Student: A helix-borne phenylalanine, neighboured by leucines and acidic residues, marks this site on the bacterial Activator of Hsp90 ATPase homologue 1/2-like C-terminal domain-containing protein.

The target is: MRSTINKTIVLPAKADQLFRMYLDADVHAAFTGAPARVSDVAGAPFEAFGGLLKGTMLSVIKPRLIVQSWRSVNFADDAPDSTLILSFSDEDGEGRIDLVHVDVPENDYQGVTGGWDSRYFEPWLSYLQNN

The starting nanobody is: QVQLQESGGGLVQAGGSLRLSCTTSGFTSSIARISWFRQAPGEEREFVGAILTSTGTTYYADSVKGRFTISRDNAKNTFYLQMNSLKTEDTAVYYCAARLYLRRRGGGYDYWGQGTQVTVSS

The two are predicted to dock like this:
Amino acid sequence: MRSTINKTIVLPAKADQLFRMYLDADVHAAFTGAPARVSDVAGAPFEAFGGLLKGTMLSVIKPRLIVQSWRSVNFADDAPDSTLILSFSDEDGEGRIDLVHVDVPENDYQGVTGGWDSRYFEPWLSYLQNN
Amino acid sequence: QVQLQESGGGLVQAGGSLRLSCTTSGFTSSIARISWFRQAPGEEREFVGAILTSTGTTYYADSVKGRFTISRDNAKNTFYLQMNSLKTEDTAVYYCAARLYLRRRGGGYDYWGQGTQVTVSS
Repeated sequence: MRSTINKTIVLPAKADQLFRMYLDADVHAAFTGAPARVSDVAGAPFEAFGGLLKGTMLSVIKPRLIVQSWRSVNFADDAPDSTLILSFSDEDGEGRIDLVHVDVPENDYQGVTGGWDSRYFEPWLSYLQNN
Repeated sequence: QVQLQESGGGLVQAGGSLRLSCTTSGFTSSIARISWFRQAPGEEREFVGAILTSTGTTYYADSVKGRFTISRDNAKNTFYLQMNSLKTEDTAVYYCAARLYLRRRGGGYDYWGQGTQVTVSS
């Protein structure tokens, strides 16, 4: 059983800044507080939280859209990767992120859903408000 | 407990001025914007104006531009709607509404106040 996560959030920065922050490995690591490997090159590996999250960059359309494969250490070894879609747009002078995360396995669905808020968006907001 | 509380409404003569307050309390997430709406009897709720908390940028409906000003006092957790050159058409219940960062809601606003009556007499 696999499900889709949908989230929309607004952060106090322009969309193109949020897009660049996600794809800059040093900045990504700074706002999440953990090592990251990420780039804007299709086919490149993605890692976050020191390897707890892994995937591959599938499509990067600057400054608008990121599509990547995604798995956590909690996915069964034989489970296929999930697919993460991040869409960036401006809303009233601030950046909006629309997240669509498809094929998340049932055993990790609640953890991944909560983790987007607690491990990404809350730290990201804090980083932006302090820097 | 999250609250928005409007105050400062009342009766005022046309051409007069009135300042409304929206005091915020109990918020666990950062407020992204505060907006003012108004509703006259039998009408739909109408946008009046908004302030973005990150930049202080303000927006106004055309019907109030140049007459109304939104501001904030961070120390008091309070947002203001200064209404000048009031017209009888401005008579309505005025509401403040908050949109939070990190929260998603269709139609835009996460919390609403109970409203304060403004009556403009001729």

Tutor: Every structure and outcome here is a computational estimate, with nothing measured. Numbering is sequential along each chain, making that residue the target's Phe121.

Student: What does T55S/R103Y do to the binder?

Tutor: Neither Thr55 in CDR2 nor Arg103 in CDR3 has a steady partner, and the variant ranks about level. Tyr103 grazes target Thr8 and Glu122, while binder Leu102 gains a backbone hydrogen bond with target Val10, without evident benefit.

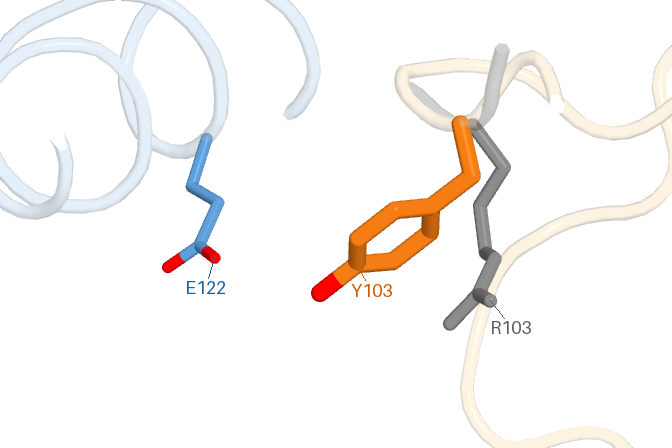
R103Y near target Glu122, with the old side chain gray, the new orange and the target blue. Dashes in these pictures mark polar contacts in a single prediction; the description keeps to bonds found in a majority of the models.

Student: And G106S?

Tutor: Gly106 in CDR3 makes no lasting contact. The ranking holds, probably because serine makes none either.

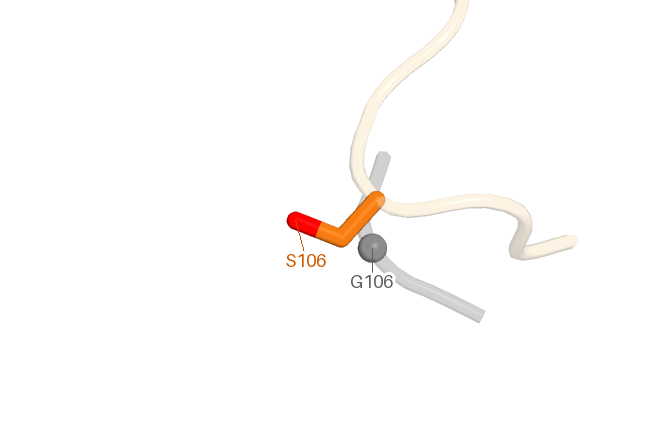
G106S, with no target residue close enough to draw.

Student: What about S29D/L52I/T53V/L102R?

Tutor: Binder Ser29 and Thr53 are unengaged, Leu52 rests against target Glu94, and Leu102 against target Phe121, Glu122 and Leu125. The variant ranks worse and has no reliable placement. Arginine may suit that largely hydrophobic patch poorly, but the changes are confounded.

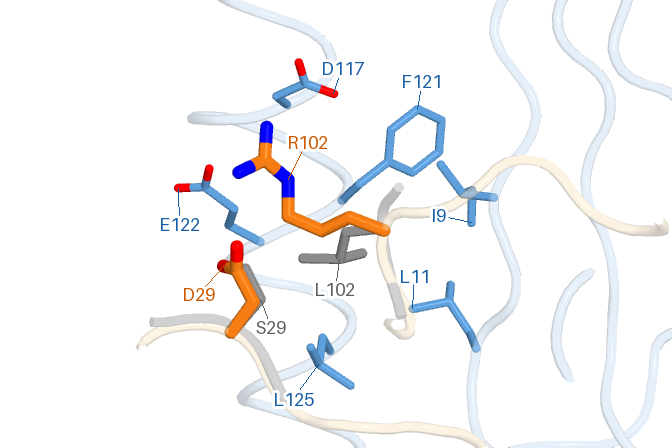
L102R/S29D overlaid on the earlier pose, near target Phe121, Glu122 and Leu125.

Student: How does S30L/Y101M fare?

Tutor: Ser30 in CDR1 hydrogen-bonds to target Gln129. Tyr101 in CDR3 covers target Val10, Leu11, Pro12 and Leu125 and hydrogen-bonds to Glu94. The modelled interface deteriorates, leaving the pose uncertain, perhaps for want of the broad ring.

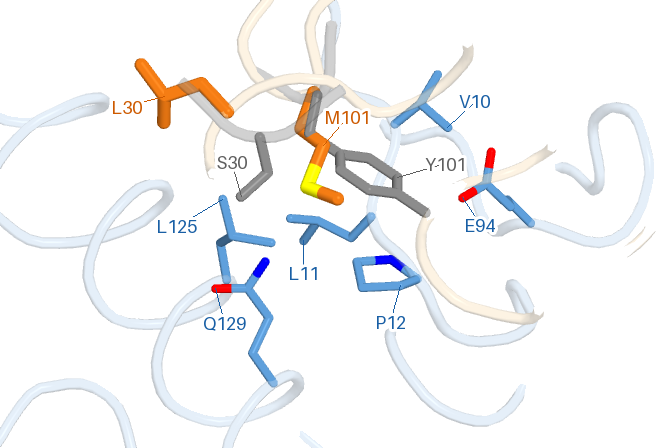
Y101M/S30L near target Val10, Pro12, Glu94 and Gln129.

Student: And R99N/R104N?

Tutor: In CDR3, Arg99 salt-bridges target Glu91 and Arg104 leans on target Thr8. The ranking barely moves. Both contacts disappear, but binder Arg103 takes over the bridge, possibly compensating despite approaching the target's positive Arg96.

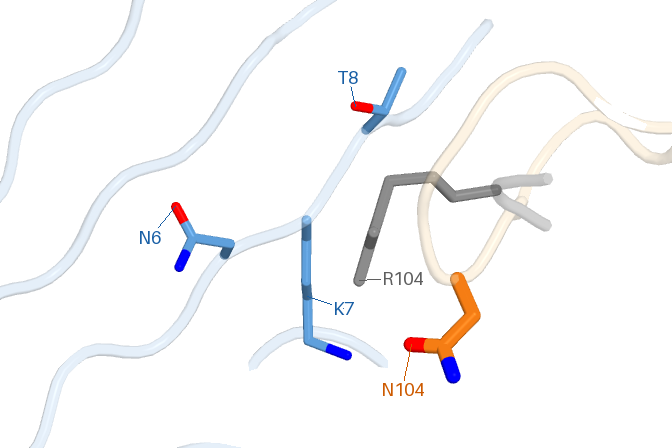
R104N beside target Asn6, Lys7 and Thr8.

Student: What about R103H alone?

Tutor: Replacing the unengaged Arg103 ranks better, making this the current lead. Histidine only brushes target Thr8, so the benefit may be indirect: binder Leu102 and Arg104 now pair backbones with the target strand at Val10 and Thr8. Target Asp92 gains a salt bridge with binder Arg99 but loses its hydrogen bond with binder Tyr59.

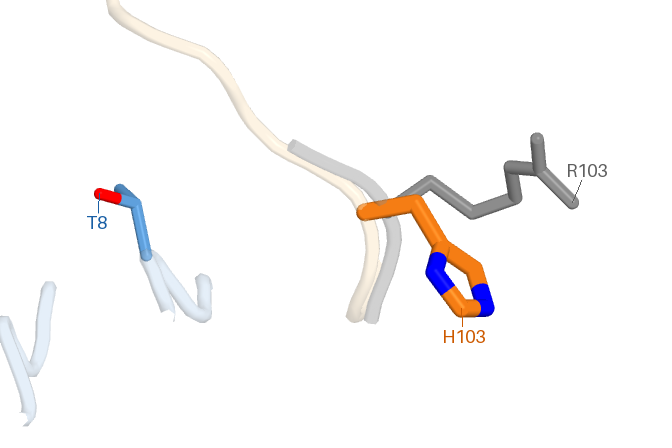
R103H beside target Thr8.

Student: What does G106S do in this background?

Tutor: Binder Gly106 still lacks a partner, yet the variant ranks worse. Serine adds no contact, and the backbone bond between binder Leu102 and target Val10 goes. Glycine's flexibility may help this loop conformation.

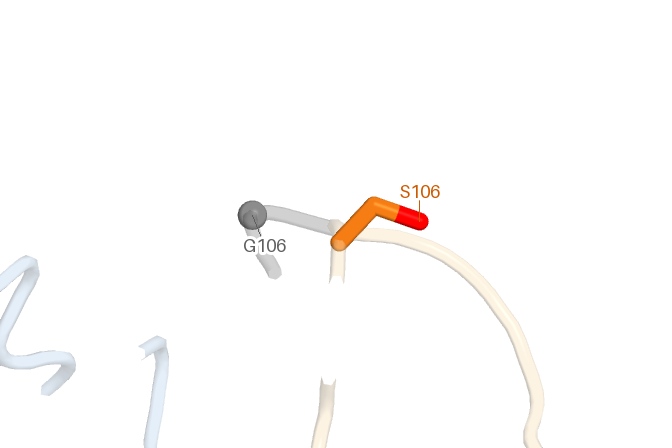
G106S, with the old binder laid onto the new pose and no target residue nearby.

Student: And S29N/L102P?

Tutor: Binder Ser29's backbone bonds to target Gln129, while Leu102 pairs with target Val10 and nestles among Leu11, Phe121, Glu122 and Leu125. This ranks far worse, with no dependable pose. Proline lacks a backbone amide hydrogen and could disrupt the pairing, though S29N may contribute.

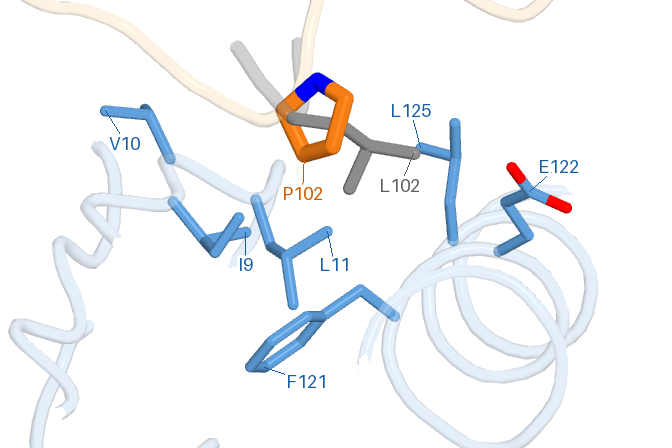
L102P near target Val10, Phe121 and Leu125.

Student: What about L102Y by itself?

Tutor: It replaces that same leucine between the target's strand and helix, and the modelled interface deteriorates sharply. No clear pose emerges; tyrosine is probably too bulky there.

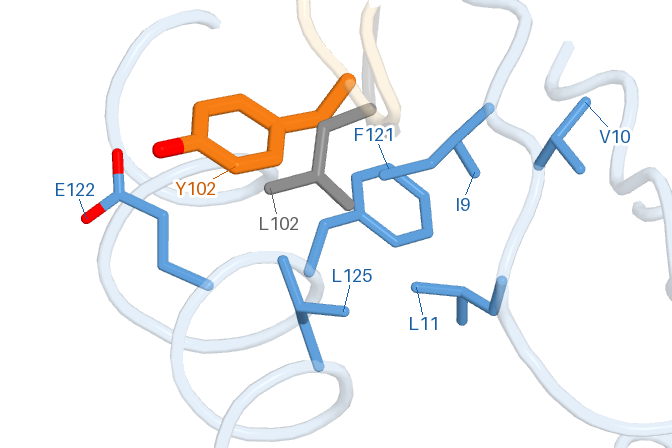
L102Y among target Leu11, Phe121 and Leu125.

Student: How does R99L/R104T compare?

Tutor: Binder Arg99 now bridges to target Asp92, and Arg104 to target Glu91 while lying along Thr8 and Val10. The variant ranks far worse and cannot be placed reliably. Unlike in R99N/R104N, no Arg103 remains to cover the acidic patch, which may explain the difference.

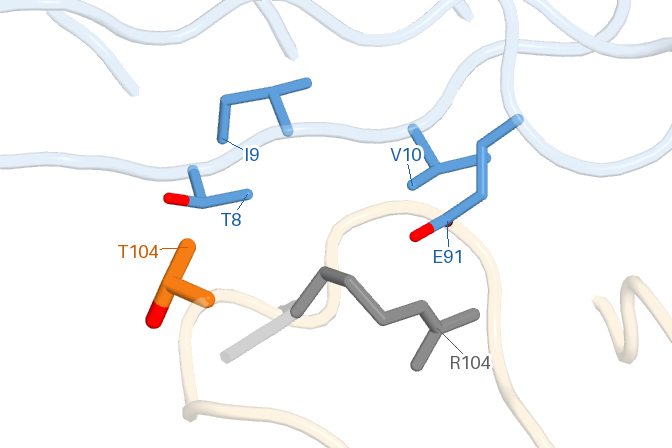
R104T overlaid on the earlier pose, near target Thr8, Val10 and Glu91.

Student: And L52W/H103N?

Tutor: Binder Leu52 skims target Asp92 and Glu94, and His103 skims target Thr8. The modelled interface deteriorates greatly, with its geometry unresolved. Such light contacts explain little, although tryptophan might crowd the site.

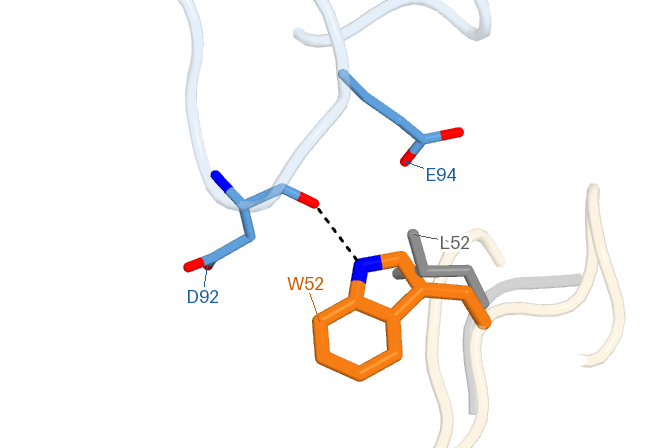
L52W near target Asp92 and Glu94.

Student: What happens with Y59F/L102I?

Tutor: Tyr59 in CDR2 grazes target Asp92, and binder Leu102 occupies the hydrophobic patch. The pair ranks better and becomes the current lead. Phe59 settles against Asp92, while Ile102 meets target Asp117, Phe121, Glu122 and Leu125. Better packing may outweigh the loss of both backbone pairings and binder Arg99's bridge, but neither change is isolated.

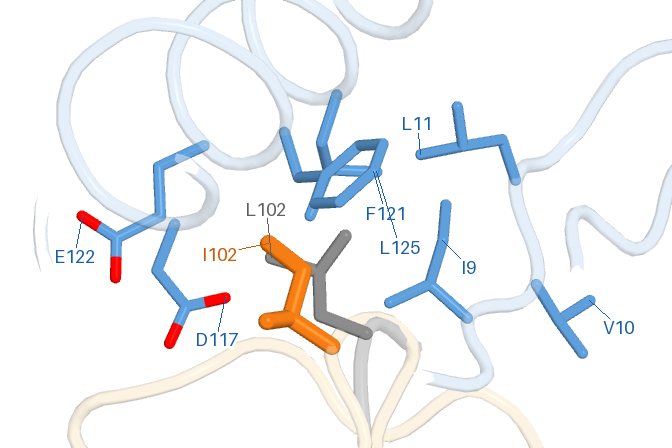
L102I among target Asp117, Phe121, Glu122 and Leu125.

Student: And S30G/H103Y?

Tutor: Binder Ser30 bonds to target Gln129, and His103 brushes target Thr8 and Ile9. The modelled interface improves, so both changes stay. Gly30 is unengaged, but Tyr103 reaches target Asp117 and hydrogen-bonds to Glu122, plausibly anchoring the loop to the helix. Elsewhere in the binder, Ser29 bonds to Gln129 and Arg104 bridges to target Glu91, while Tyr101 loses its hydrogen bond to target Glu94.

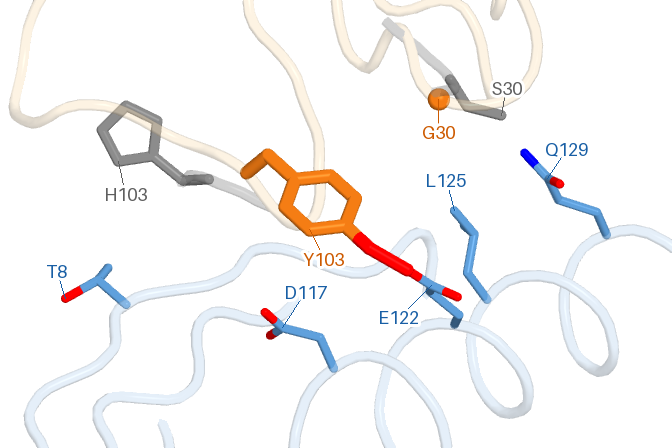
H103Y/S30G near target Asp117, Glu122 and Gln129.

Student: What about F59W/Y103H/G106S/G107E?

Tutor: Binder Phe59 touches target Asp92, Tyr103 touches the helical acids, and neither glycine engages. This ranks better and is carried forward. Trp59 keeps the Asp92 contact, and His103 hydrogen-bonds to target Asp117 and Glu122. Ser106 meets target Thr8 and makes a backbone bond to target Arg96, which Glu107 salt-bridges. That charge pairing may help, though credit cannot be divided.

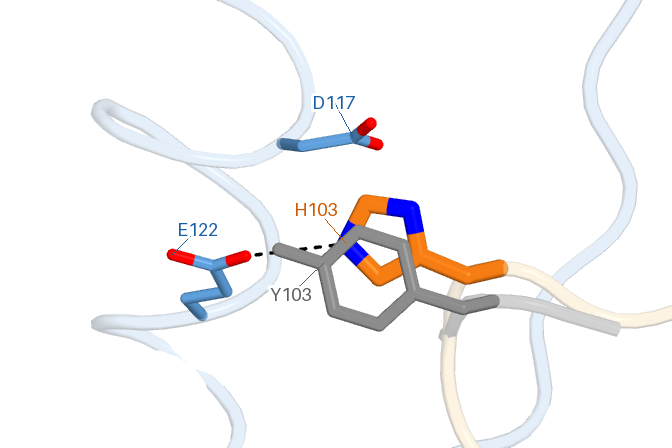
Y103H beside target Asp117 and Glu122.

Student: And R104H?

Tutor: Binder Arg104 lies along target Thr8, Ile9 and Val10, bridging to Glu91 despite nearby Arg96. The variant ranks worse. Histidine touches only Thr8, bonding to its backbone, which suggests arginine's reach and charge matter here.

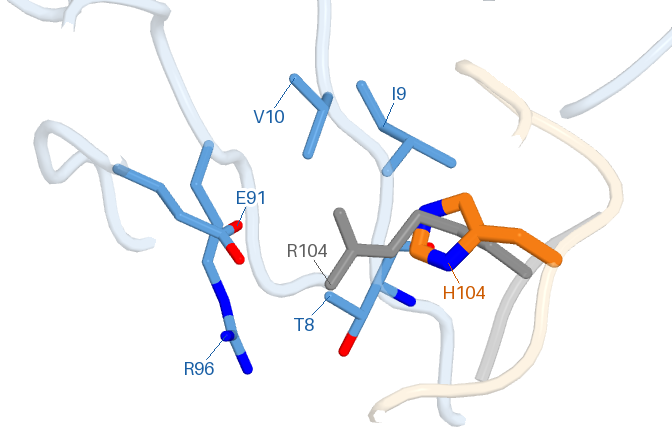
R104H near target Thr8, Glu91 and Arg96.

Student: How does G30S/S54F do?

Tutor: Binder Gly30 has no partner, and Ser54 in CDR2 hydrogen-bonds to target Glu94. The modelled interface improves, making this the current lead. Ser30 merely grazes target Leu125, whereas Phe54 lies against target Pro12 and Gln129, so ring packing seems the likelier contributor.

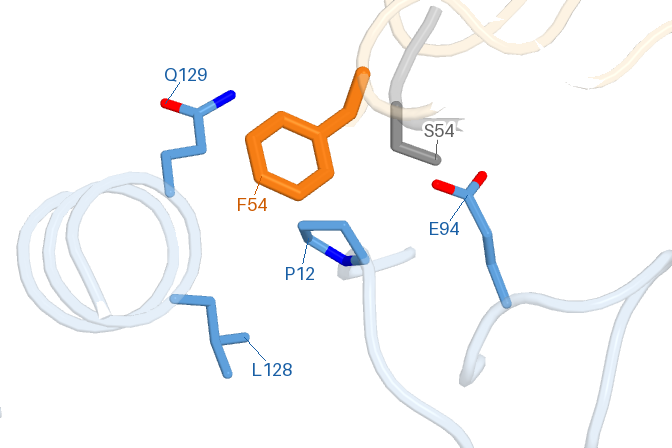
S54F near target Pro12, Glu94, Leu128 and Gln129.

Student: And R33L/L52I/R99K/Y101W?

Tutor: Binder Arg33 and Arg99 bridge to target Asp92 and Glu91, Leu52 meets target Glu94, and Tyr101 pairs backbones with target Val10 while covering Leu11, Pro12 and Leu125. The variant ranks far worse, without a trustworthy pose. Lost charge or an oversized ring could be responsible.

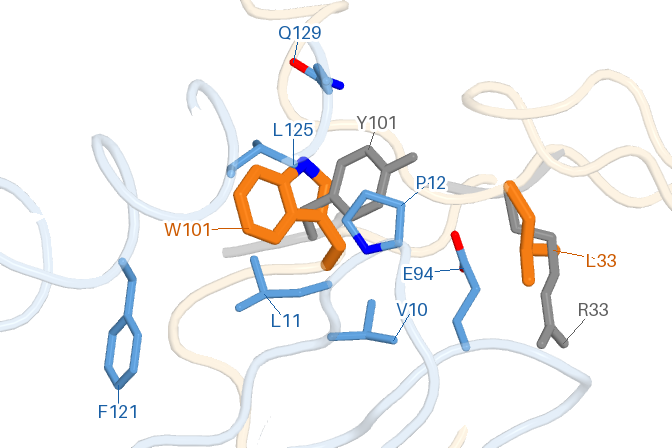
Y101W/R33L overlaid on the earlier pose, near target Val10, Pro12 and Leu125.

Student: Which design is best overall?

Tutor: The one carrying S54F/Y59W/L102I/R103H/G106S/G107E, which ranks far better than the start and has a confidently predicted interface: QVQLQESGGGLVQAGGSLRLSCTTSGFTSSIARISWFRQAPGEEREFVGAILTFTGTTWYADSVKGRFTISRDNAKNTFYLQMNSLKTEDTAVYYCAARLYIHRRSEGYDYWGQGTQVTVSS

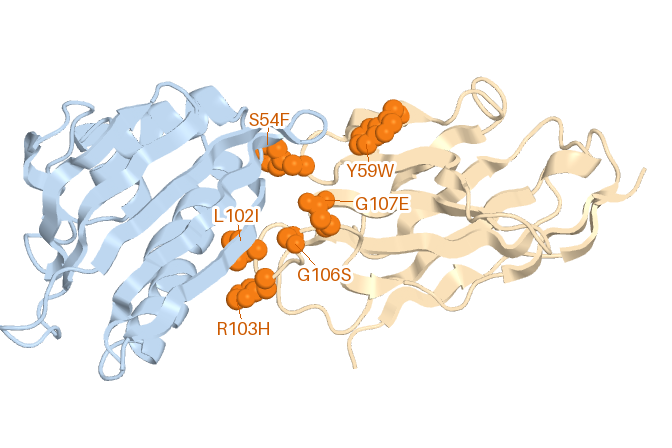
The final complex, target pale blue and binder pale orange, with side chains differing from the start as orange spheres.

Student: So what does this target want?

Tutor: The predictions favor a CDR3 core with Tyr101 across target Val10, Leu11 and Pro12, and a branched aliphatic residue, isoleucine or leucine, at 102 against target Phe121 and Leu125. Around it they favor complementary polar groups: binder Arg33 for target Asp92, Arg99 and Arg104 for target Glu91, His103 for target Asp117, and Glu107 for target Arg96. Aromatics at binder positions 54 and 59 add packing, though neither is assessed alone.

They disfavor tyrosine at 102, histidine at 104 and, judging from combined changes, proline or arginine at 102, replacing Tyr101, tryptophan at 52, or leaving the target's acidic patch short of arginines.